Interviewer: The target is the T6SS immunity protein Tdi1 C-terminal domain-containing protein from Flavobacteriaceae, possibly one domain of it. Every structure and binding outcome discussed here is the output of a structure prediction model, not a laboratory measurement.
Target sequence: MSILKLPIQFNGLKGVYLGNSIVSFEKLLRDEYEQGNVVFQLDEHFLIVIFMDSIIIKINLLYNKIAQISFYNKFLGKIKNIGIGSTLREFMDAYPTAQYDDDENFFYIPNSIYENMAFFFEAPYSFELDNKLEEITINDSSLLIICRNSNVGNVSDVC
Starting binder sequence: FSKRKAKNVEDRTEIIVEGLEELDLTPRELEKGKRMAVKLAKLFGPNANAAFIVSIIQQLLAQQ

The predicted pose of the binder on its target:
Amino acid sequence: MSILKLPIQFNGLKGVYLGNSIVSFEKLLRDEYEQGNVVFQLDEHFLIVIFMDSIIIKINLLYNKIAQISFYNKFLGKIKNIGIGSTLREFMDAYPTAQYDDDENFFYIPNSIYENMAFFFEAPYSFELDNKLEEITINDSSLLIICRNSNVGNVSDVC
Amino acid sequence: FSKRKAKNVEDRTEIIVEGLEELDLTPRELEKGKRMAVKLAKLFGPNANAAFIVSIIQQLLAQQ
């Protein structure tokens, strides 16, 4: 099955999970790279892996752990029948306790196993029920924190 | 370089660096590539495919 069709789970995809190392899917990654389907980016804190302009995997270099997975563009997988292109109406029906984060402009589902997921719709602030879901991001916030305070020293097991 | 089995991350890094040295890189590019090799060898582990990691580094270097 194409990786673009895999069901979305609260913590990732089959074989690609938050908190795991990239080693667990190296062969898949290498095979897709050889087909021209993968682009890499590297910054000080993360390796960024982009599959077919539809999945982004962000790996924390300090802990060697997957910190974030985003789904967008041509991704076809779903969670509770919600996926890229679902309407806001469909989303709210599936997740009636969802709320909106005014600061970051996404919907989230508090007090649930899905609380680490962010749902980004087109035309933020409009709240039209026909607005389409453009991106789903799943993260481990503890792995996205970047230590910038030099006064803490060079020990990286905190912050 | 990809056929040699590494016992640890340091040995893997050396194999990757040998691959980079076969490329037509400027001294500055090679220095950057070696630093990337250290990071990526830790990430992928001692059994990772070295030719694959060299290819990743080539792509990253091309991005400037």
The first mutant carries F44L in the binder's helix 2 and F52Y in its helix 3. Can I order it without worrying about losing binding?

Designer: No, predicted binding drops, so the start remains the working design. Phe44 packs against the target's Ile22, Glu26 and Leu29; Leu44 keeps only Glu26. Phe52 touches the target's Leu29, Arg30, Tyr33 and Phe40; Tyr52 keeps just Arg30 and Tyr33. Perhaps the smaller leucine and the more polar tyrosine both suit these greasy contacts less, but the edits come together.

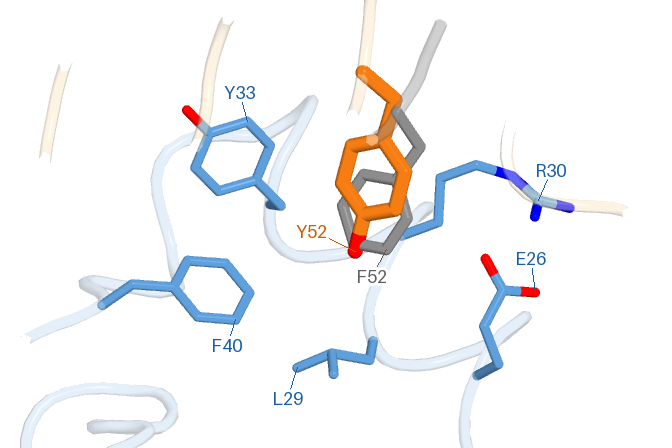
F52Y, with the old side chain gray, the new one orange and the target's residues, including Leu29, Tyr33 and Phe40, blue. The close-ups each come from a single predicted structure, whose polar contacts are dashed; the discussion ignores those that don't recur across predictions.

Interviewer: Next, L40A in helix 2 with Q59L in helix 3. What is the net effect on binding?

Designer: A large net loss, by prediction, and the working design stays. Leu40 packs on the target's Leu47, while Gln59 packs on Val39 and its side chain hydrogen-bonds to the backbone of Phe40. The mutant has no dependable predicted placement, so its new contacts can't be read. A likely factor is that leucine's side chain cannot hydrogen-bond as glutamine's does.

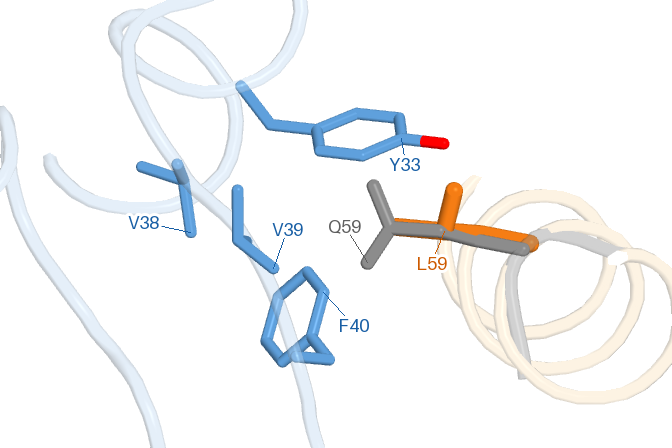
Q59L, laid onto the earlier design's pose, near the target's Val39 and Phe40.

Interviewer: Then F44Y in helix 2 and N49R in the loop between helices 2 and 3. Increased, decreased or unchanged?

Designer: Decreased, and by a large predicted margin; the edits are dropped. Phe44 has its contacts with the target's Ile22, Glu26 and Leu29, and Asn49 packs on Arg30 while its backbone hydrogen-bonds to Glu26. With both replaced, the model can't place the binder reliably. One plausible problem is Arg49's positive charge near the target's Arg30.

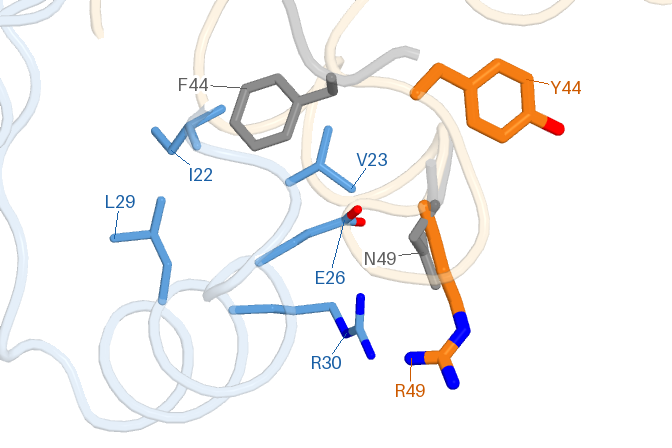
F44Y and N49R, laid onto the earlier design's pose, near the target's Ile22, Glu26 and Arg30.

Interviewer: The next mutant has L43F in helix 2 and L60F in helix 3. Is it safe to order?

Designer: No, binding is expected to fall far, and the working design is unchanged. Leu43 sits among the target's Ile22, Leu47, Ile59, Leu61 and Asn64; Leu60 packs on Phe40, Gln41 and Leu42. No trustworthy arrangement emerges for the mutant. Phenylalanine is bulkier than leucine, so crowding is a reasonable guess, though the pair doesn't show where.

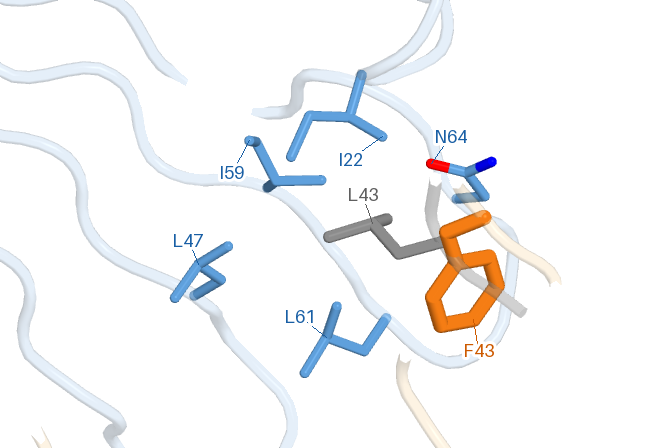
L43F, near the target's Ile22, Leu47 and Leu61.

Interviewer: Now a single edit, Q59I in helix 3. What does it do to binding overall?

Designer: A large net loss is predicted, and glutamine stays in the working design. This edit stands alone, so the loss belongs to it. Gln59's side chain hydrogen-bonds to the backbone of the target's Phe40 and packs on Val39. Isoleucine is greasy but has no polar group to replace that bond, which probably matters here. The predicted pose is too uncertain to show what Ile59 touches.

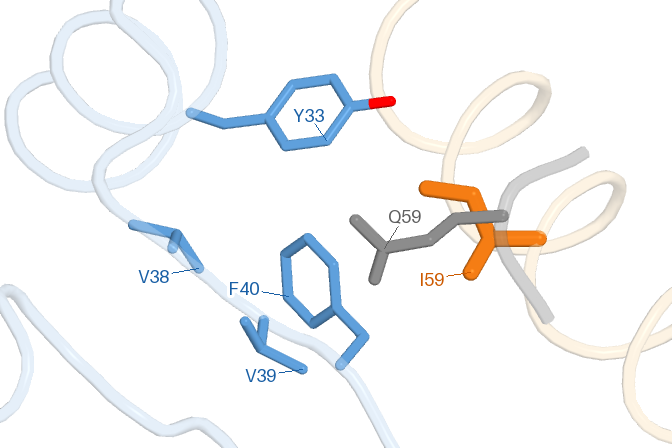
Q59I, near the target's Val39 and Phe40.

Interviewer: F52L and Q59M, both in helix 3: how would you classify the effect?

Designer: Decreased, again heavily, according to the prediction. The working design keeps Phe52, with its contacts to the target's Leu29, Arg30, Tyr33 and Phe40, and Gln59, with its bond to Phe40's backbone. The mutant's placement is unreliable. Leucine lacks the aromatic ring, and methionine is a poor stand-in for glutamine's hydrogen bonding; either could contribute.

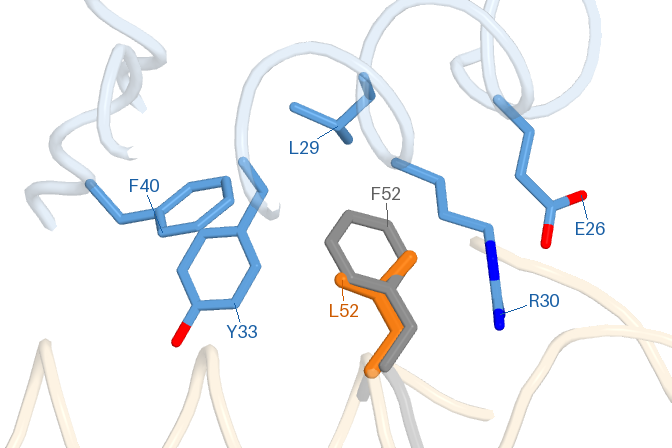
F52L, near the target's Leu29, Arg30, Tyr33 and Phe40.

Interviewer: What about F44Y in helix 2 with I56R in helix 3? Can I order that without losing binding?

Designer: Yes, predicted binding holds about steady, but it brings no gain, so the working design stays. The binder is now placed differently on the target. Phe44's contacts and Ile56's packing on the target's Phe40 are gone, and neither Tyr44 nor Arg56 makes a lasting contact. The result therefore says little about how either side chain suits the original site.

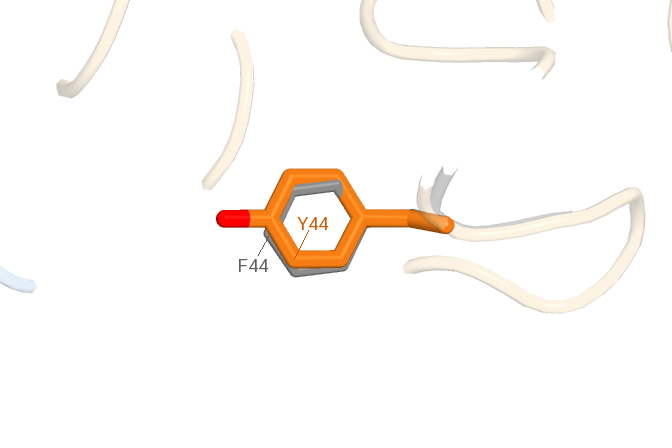
F44Y, with the old binder laid onto the new pose and no target residue close enough to draw.

Interviewer: D11E, a single edit in helix 1. What is its net effect?

Designer: A large net gain in predicted binding, so Glu11 enters the working design. Neither Asp11 nor Glu11 has a steady contact with the target. The edit keeps the negative charge on a slightly longer side chain, but the contacts don't explain the gain.

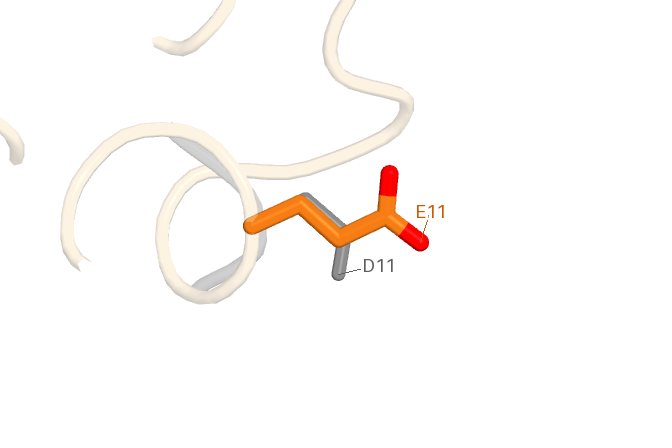
D11E, with no target residue close enough to draw.

Interviewer: With Glu11 in place, N47S and A48G change the loop between helices 2 and 3. Increased, decreased or unchanged?

Designer: Increased, by a plain predicted margin, and both edits are carried forward. Residue 47 touches nothing on the target before or after, and residue 48 only grazes Glu26 either way. Ser55 even loses its hydrogen bond to the target's Tyr33. The gain isn't visible in the contacts, and the pair can't be split.

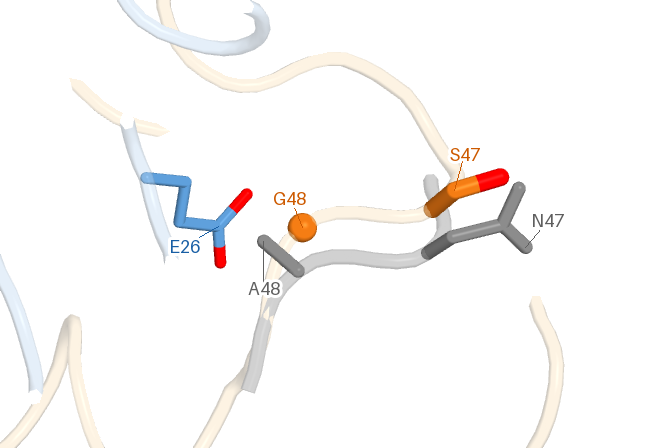
N47S and A48G, near the target's Glu26.

Interviewer: Next come R12M in helix 1 and K32S in helix 2. Is that mutant safe to order?

Designer: Yes, binding is predicted to improve plainly, and the working design takes both edits. All four side chains, old and new, lack steady target contact. The edits remove two positive charges from the binder, but nothing at the interface shows why that would help, or which edit matters.

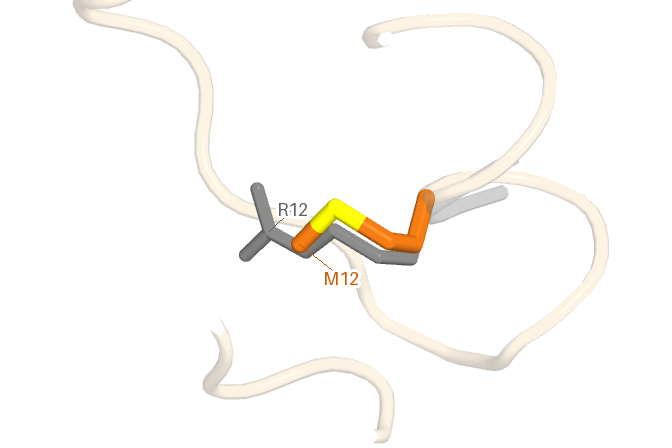
R12M, with no target residue close enough to draw.

Interviewer: On that background, G33A in helix 2 and Q58R in helix 3. What is the net effect?

Designer: No net effect to speak of in the prediction, so neither edit is adopted. Positions 33 and 58 are both clear of the target before and after. That fits a neutral result, although position 11 shows that lack of contact doesn't guarantee one.

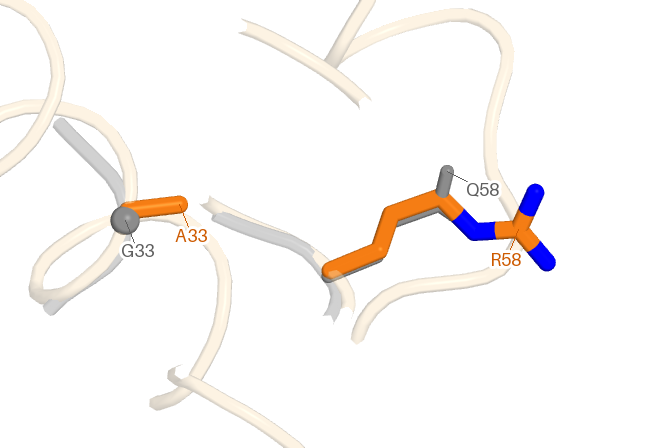
G33A and Q58R, with no target residue close enough to draw.

Interviewer: N49A in the loop and Q59V in helix 3: how does binding change?

Designer: Decreased, plainly, by prediction; both original residues stay. Asn49's backbone bond to the target's Glu26 disappears, leaving Ala49 a marginal touch. In the working design, Gln59's side chain bonds to the backbones of Val38 and Phe40; Val59 packs on Tyr33 instead. Ser55's backbone bond to Tyr33 goes too. Valine's inability to replace the glutamine bonds is a likely part of the loss.

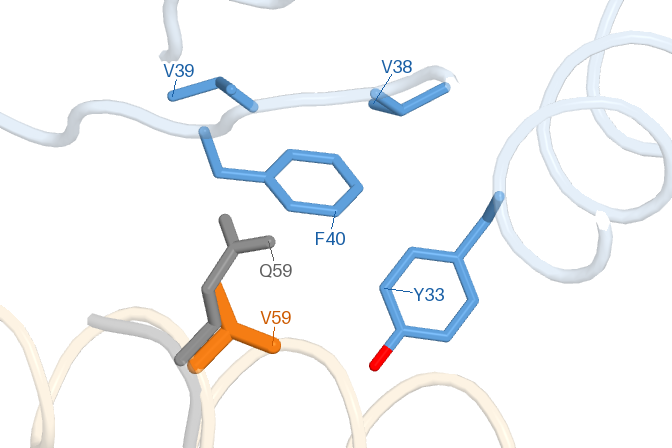
Q59V, near the target's Tyr33, Val38 and Phe40.

Interviewer: L40A returns, this time alone in helix 2. Could I order it without worry?

Designer: No, binding likely drops, a plain predicted loss that belongs to this edit. The working design keeps Leu40. Ala40 no longer reaches the target's Leu47, probably because it is too small. Nearby, Met36 loses Leu42 and Leu43 loses Leu47, while Ser55's backbone bond to Tyr33 breaks. Asn49 gains packing on Arg30, evidently not enough to compensate.

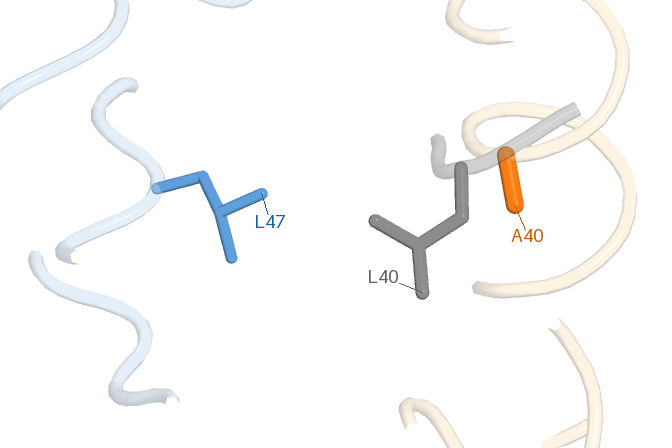
L40A, near the target's Leu47.

Interviewer: L43H in helix 2 with F52Y in helix 3. What is the net effect?

Designer: A large net loss in predicted binding, leaving the working design alone. Leu43 packs on the target's Ile22, Leu47, Leu61 and Asn64, and Phe52 on Leu29, Arg30, Tyr33 and Phe40. The mutant yields no pose worth reading. Histidine is more polar than leucine, a probable mismatch with that largely greasy pocket, but the edits aren't separated.

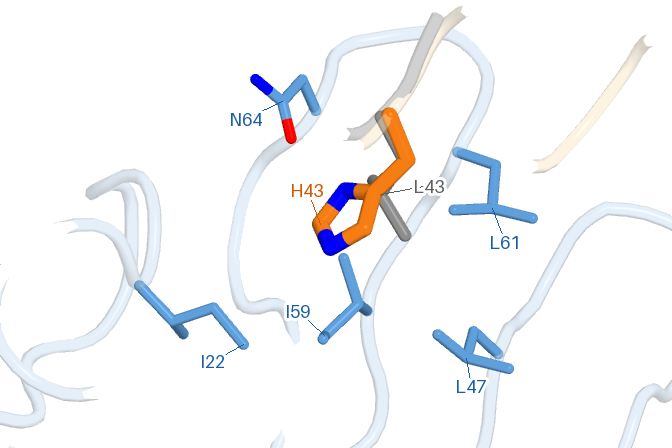
L43H, near the target's Ile22, Leu47, Leu61 and Asn64.

Interviewer: Q59L and Q63V, both in helix 3. Which way does binding go?

Designer: Decreased, by a wide predicted margin, so both glutamines stay. Gln59's side-chain bonds to the backbones of the target's Val38 and Phe40 vanish, as does Gln63's to Phe40. Leu59 only brushes Tyr33 and Phe40, and Val63 holds nothing. Ser55's backbone bond to Tyr33 is lost too. Neither new side chain can hydrogen-bond, which likely hurts.

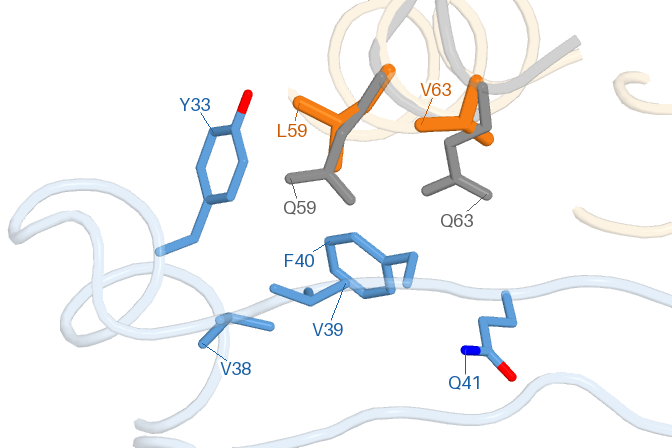
Q59L and Q63V, near the target's Val38, Val39 and Phe40.

Interviewer: F52N and L60Y, also in helix 3. Is it safe to order?

Designer: No, predicted binding falls far, and the working design is kept. Phe52's contacts with the target's Leu29, Arg30, Tyr33 and Phe40 and Leu60's with Phe40, Gln41 and Leu42 are both at stake, but the mutant's pose is too doubtful to trace them. Small, polar asparagine is a likely poor substitute for phenylalanine; Tyr60's share is unknown.

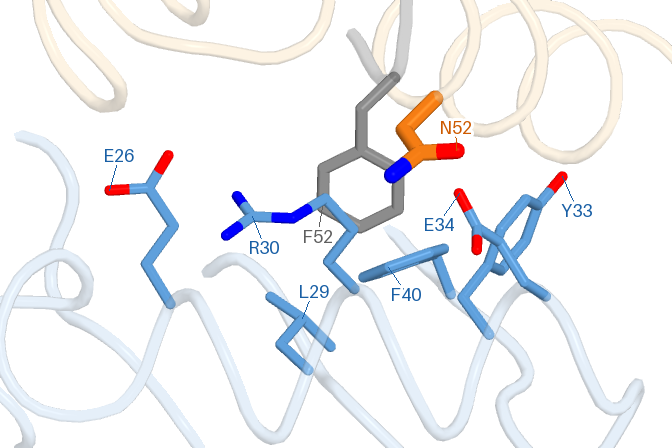
F52N, near the target's Leu29, Arg30, Tyr33 and Phe40.

Interviewer: L60F by itself, then. What does it do overall?

Designer: A large net loss in predicted binding, attributable to this edit, so Leu60 stays. Phe60 still packs on the target's Phe40, Gln41 and Leu42. The damage shows elsewhere: Met36 loses Leu42, Leu40 loses Leu47, and Gln59 loses its bond to Val38's backbone. Asn49 gains Arg30. The larger ring may push neighbors out of place.

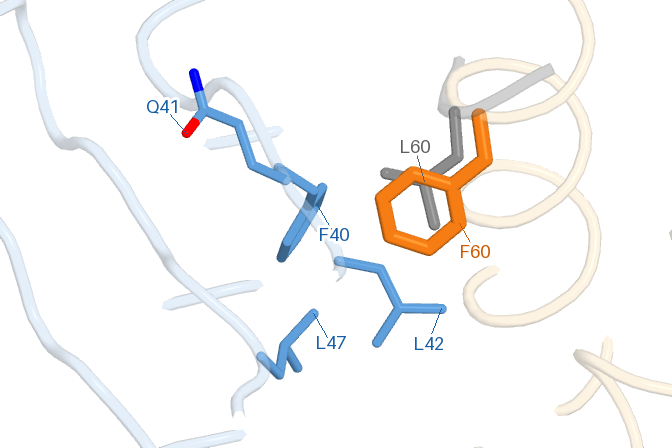
L60F, near the target's Phe40, Gln41, Leu42 and Leu47.

Interviewer: F1L at the start of the chain and S32A in helix 2: increased, decreased or unchanged?

Designer: Essentially unchanged in the prediction, and the working design stands. None of the old or new side chains steadily touches the target, which is consistent with the small effect.

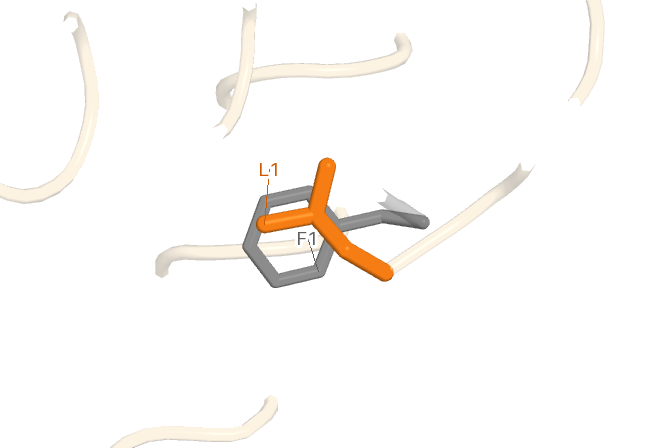
F1L, with no target residue close enough to draw.

Interviewer: And F44I in helix 2 with N49V in the loop? Can I order it?

Designer: No, a large drop in binding is predicted, and neither edit is kept. Phe44 packs on the target's Ile22 and Glu26; Ile44 barely reaches Ile22 and Val23. Asn49's backbone bond to Glu26 gives way to a faint touch of Val49 on Arg30. Isoleucine is smaller than phenylalanine and probably fills the site less well, but the loss is shared.

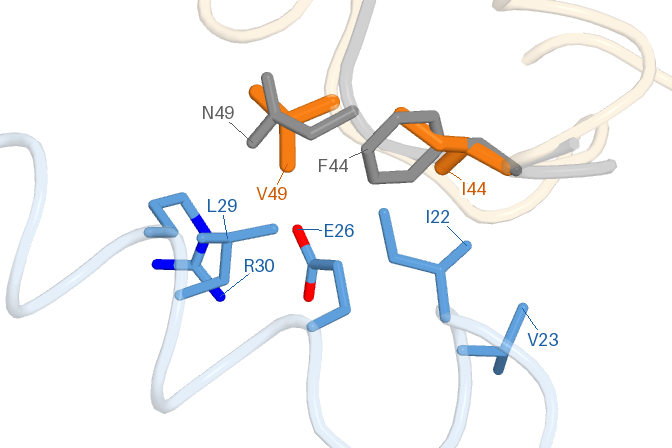
F44I and N49V, near the target's Ile22, Val23, Glu26 and Arg30.

Interviewer: Which design is best overall?

Designer: The working design with D11E, N47S, A48G, R12M and K32S, predicted to bind far better than the start.
Final binder sequence: FSKRKAKNVEEMTEIIVEGLEELDLTPRELESGKRMAVKLAKLFGPSGNAAFIVSIIQQLLAQQ

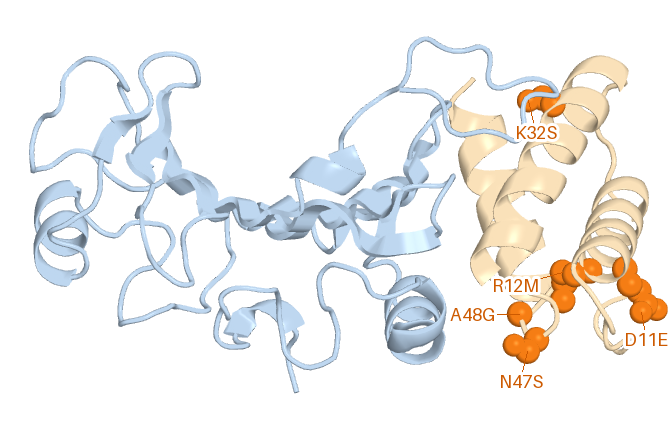
The whole final complex, with the target pale blue, the binder pale orange and the side chains changed from the start shown as orange spheres.

Interviewer: What does this target want from a binder?

Designer: The predictions favor leucine at binder positions 40 and 60: alanine at 40 and phenylalanine at 60 each lose on their own. They favor glutamine at 59, whose side chain bonds to the target's strand backbone. Isoleucine alone loses heavily there, and leucine, methionine and valine lose in pairs.

Other lessons are less certain because the edits came together. Phe52 looks best left as a large, greasy aromatic, since tyrosine, leucine and asparagine all appear in losing mutants. Leu43 seems to want neither more bulk nor more polarity. At 44, leucine and isoleucine appear only in losses; tyrosine appears in one loss and one neutral result with a shifted pose. Asn49 and Gln63 also look worth keeping.

Avoid trading a hydrogen-bonding side chain for a greasy one at the strand edge, or assuming a bigger side chain packs better. And don't ignore positions away from the target: every predicted gain comes from edits with little or no contact, for reasons the contacts leave open.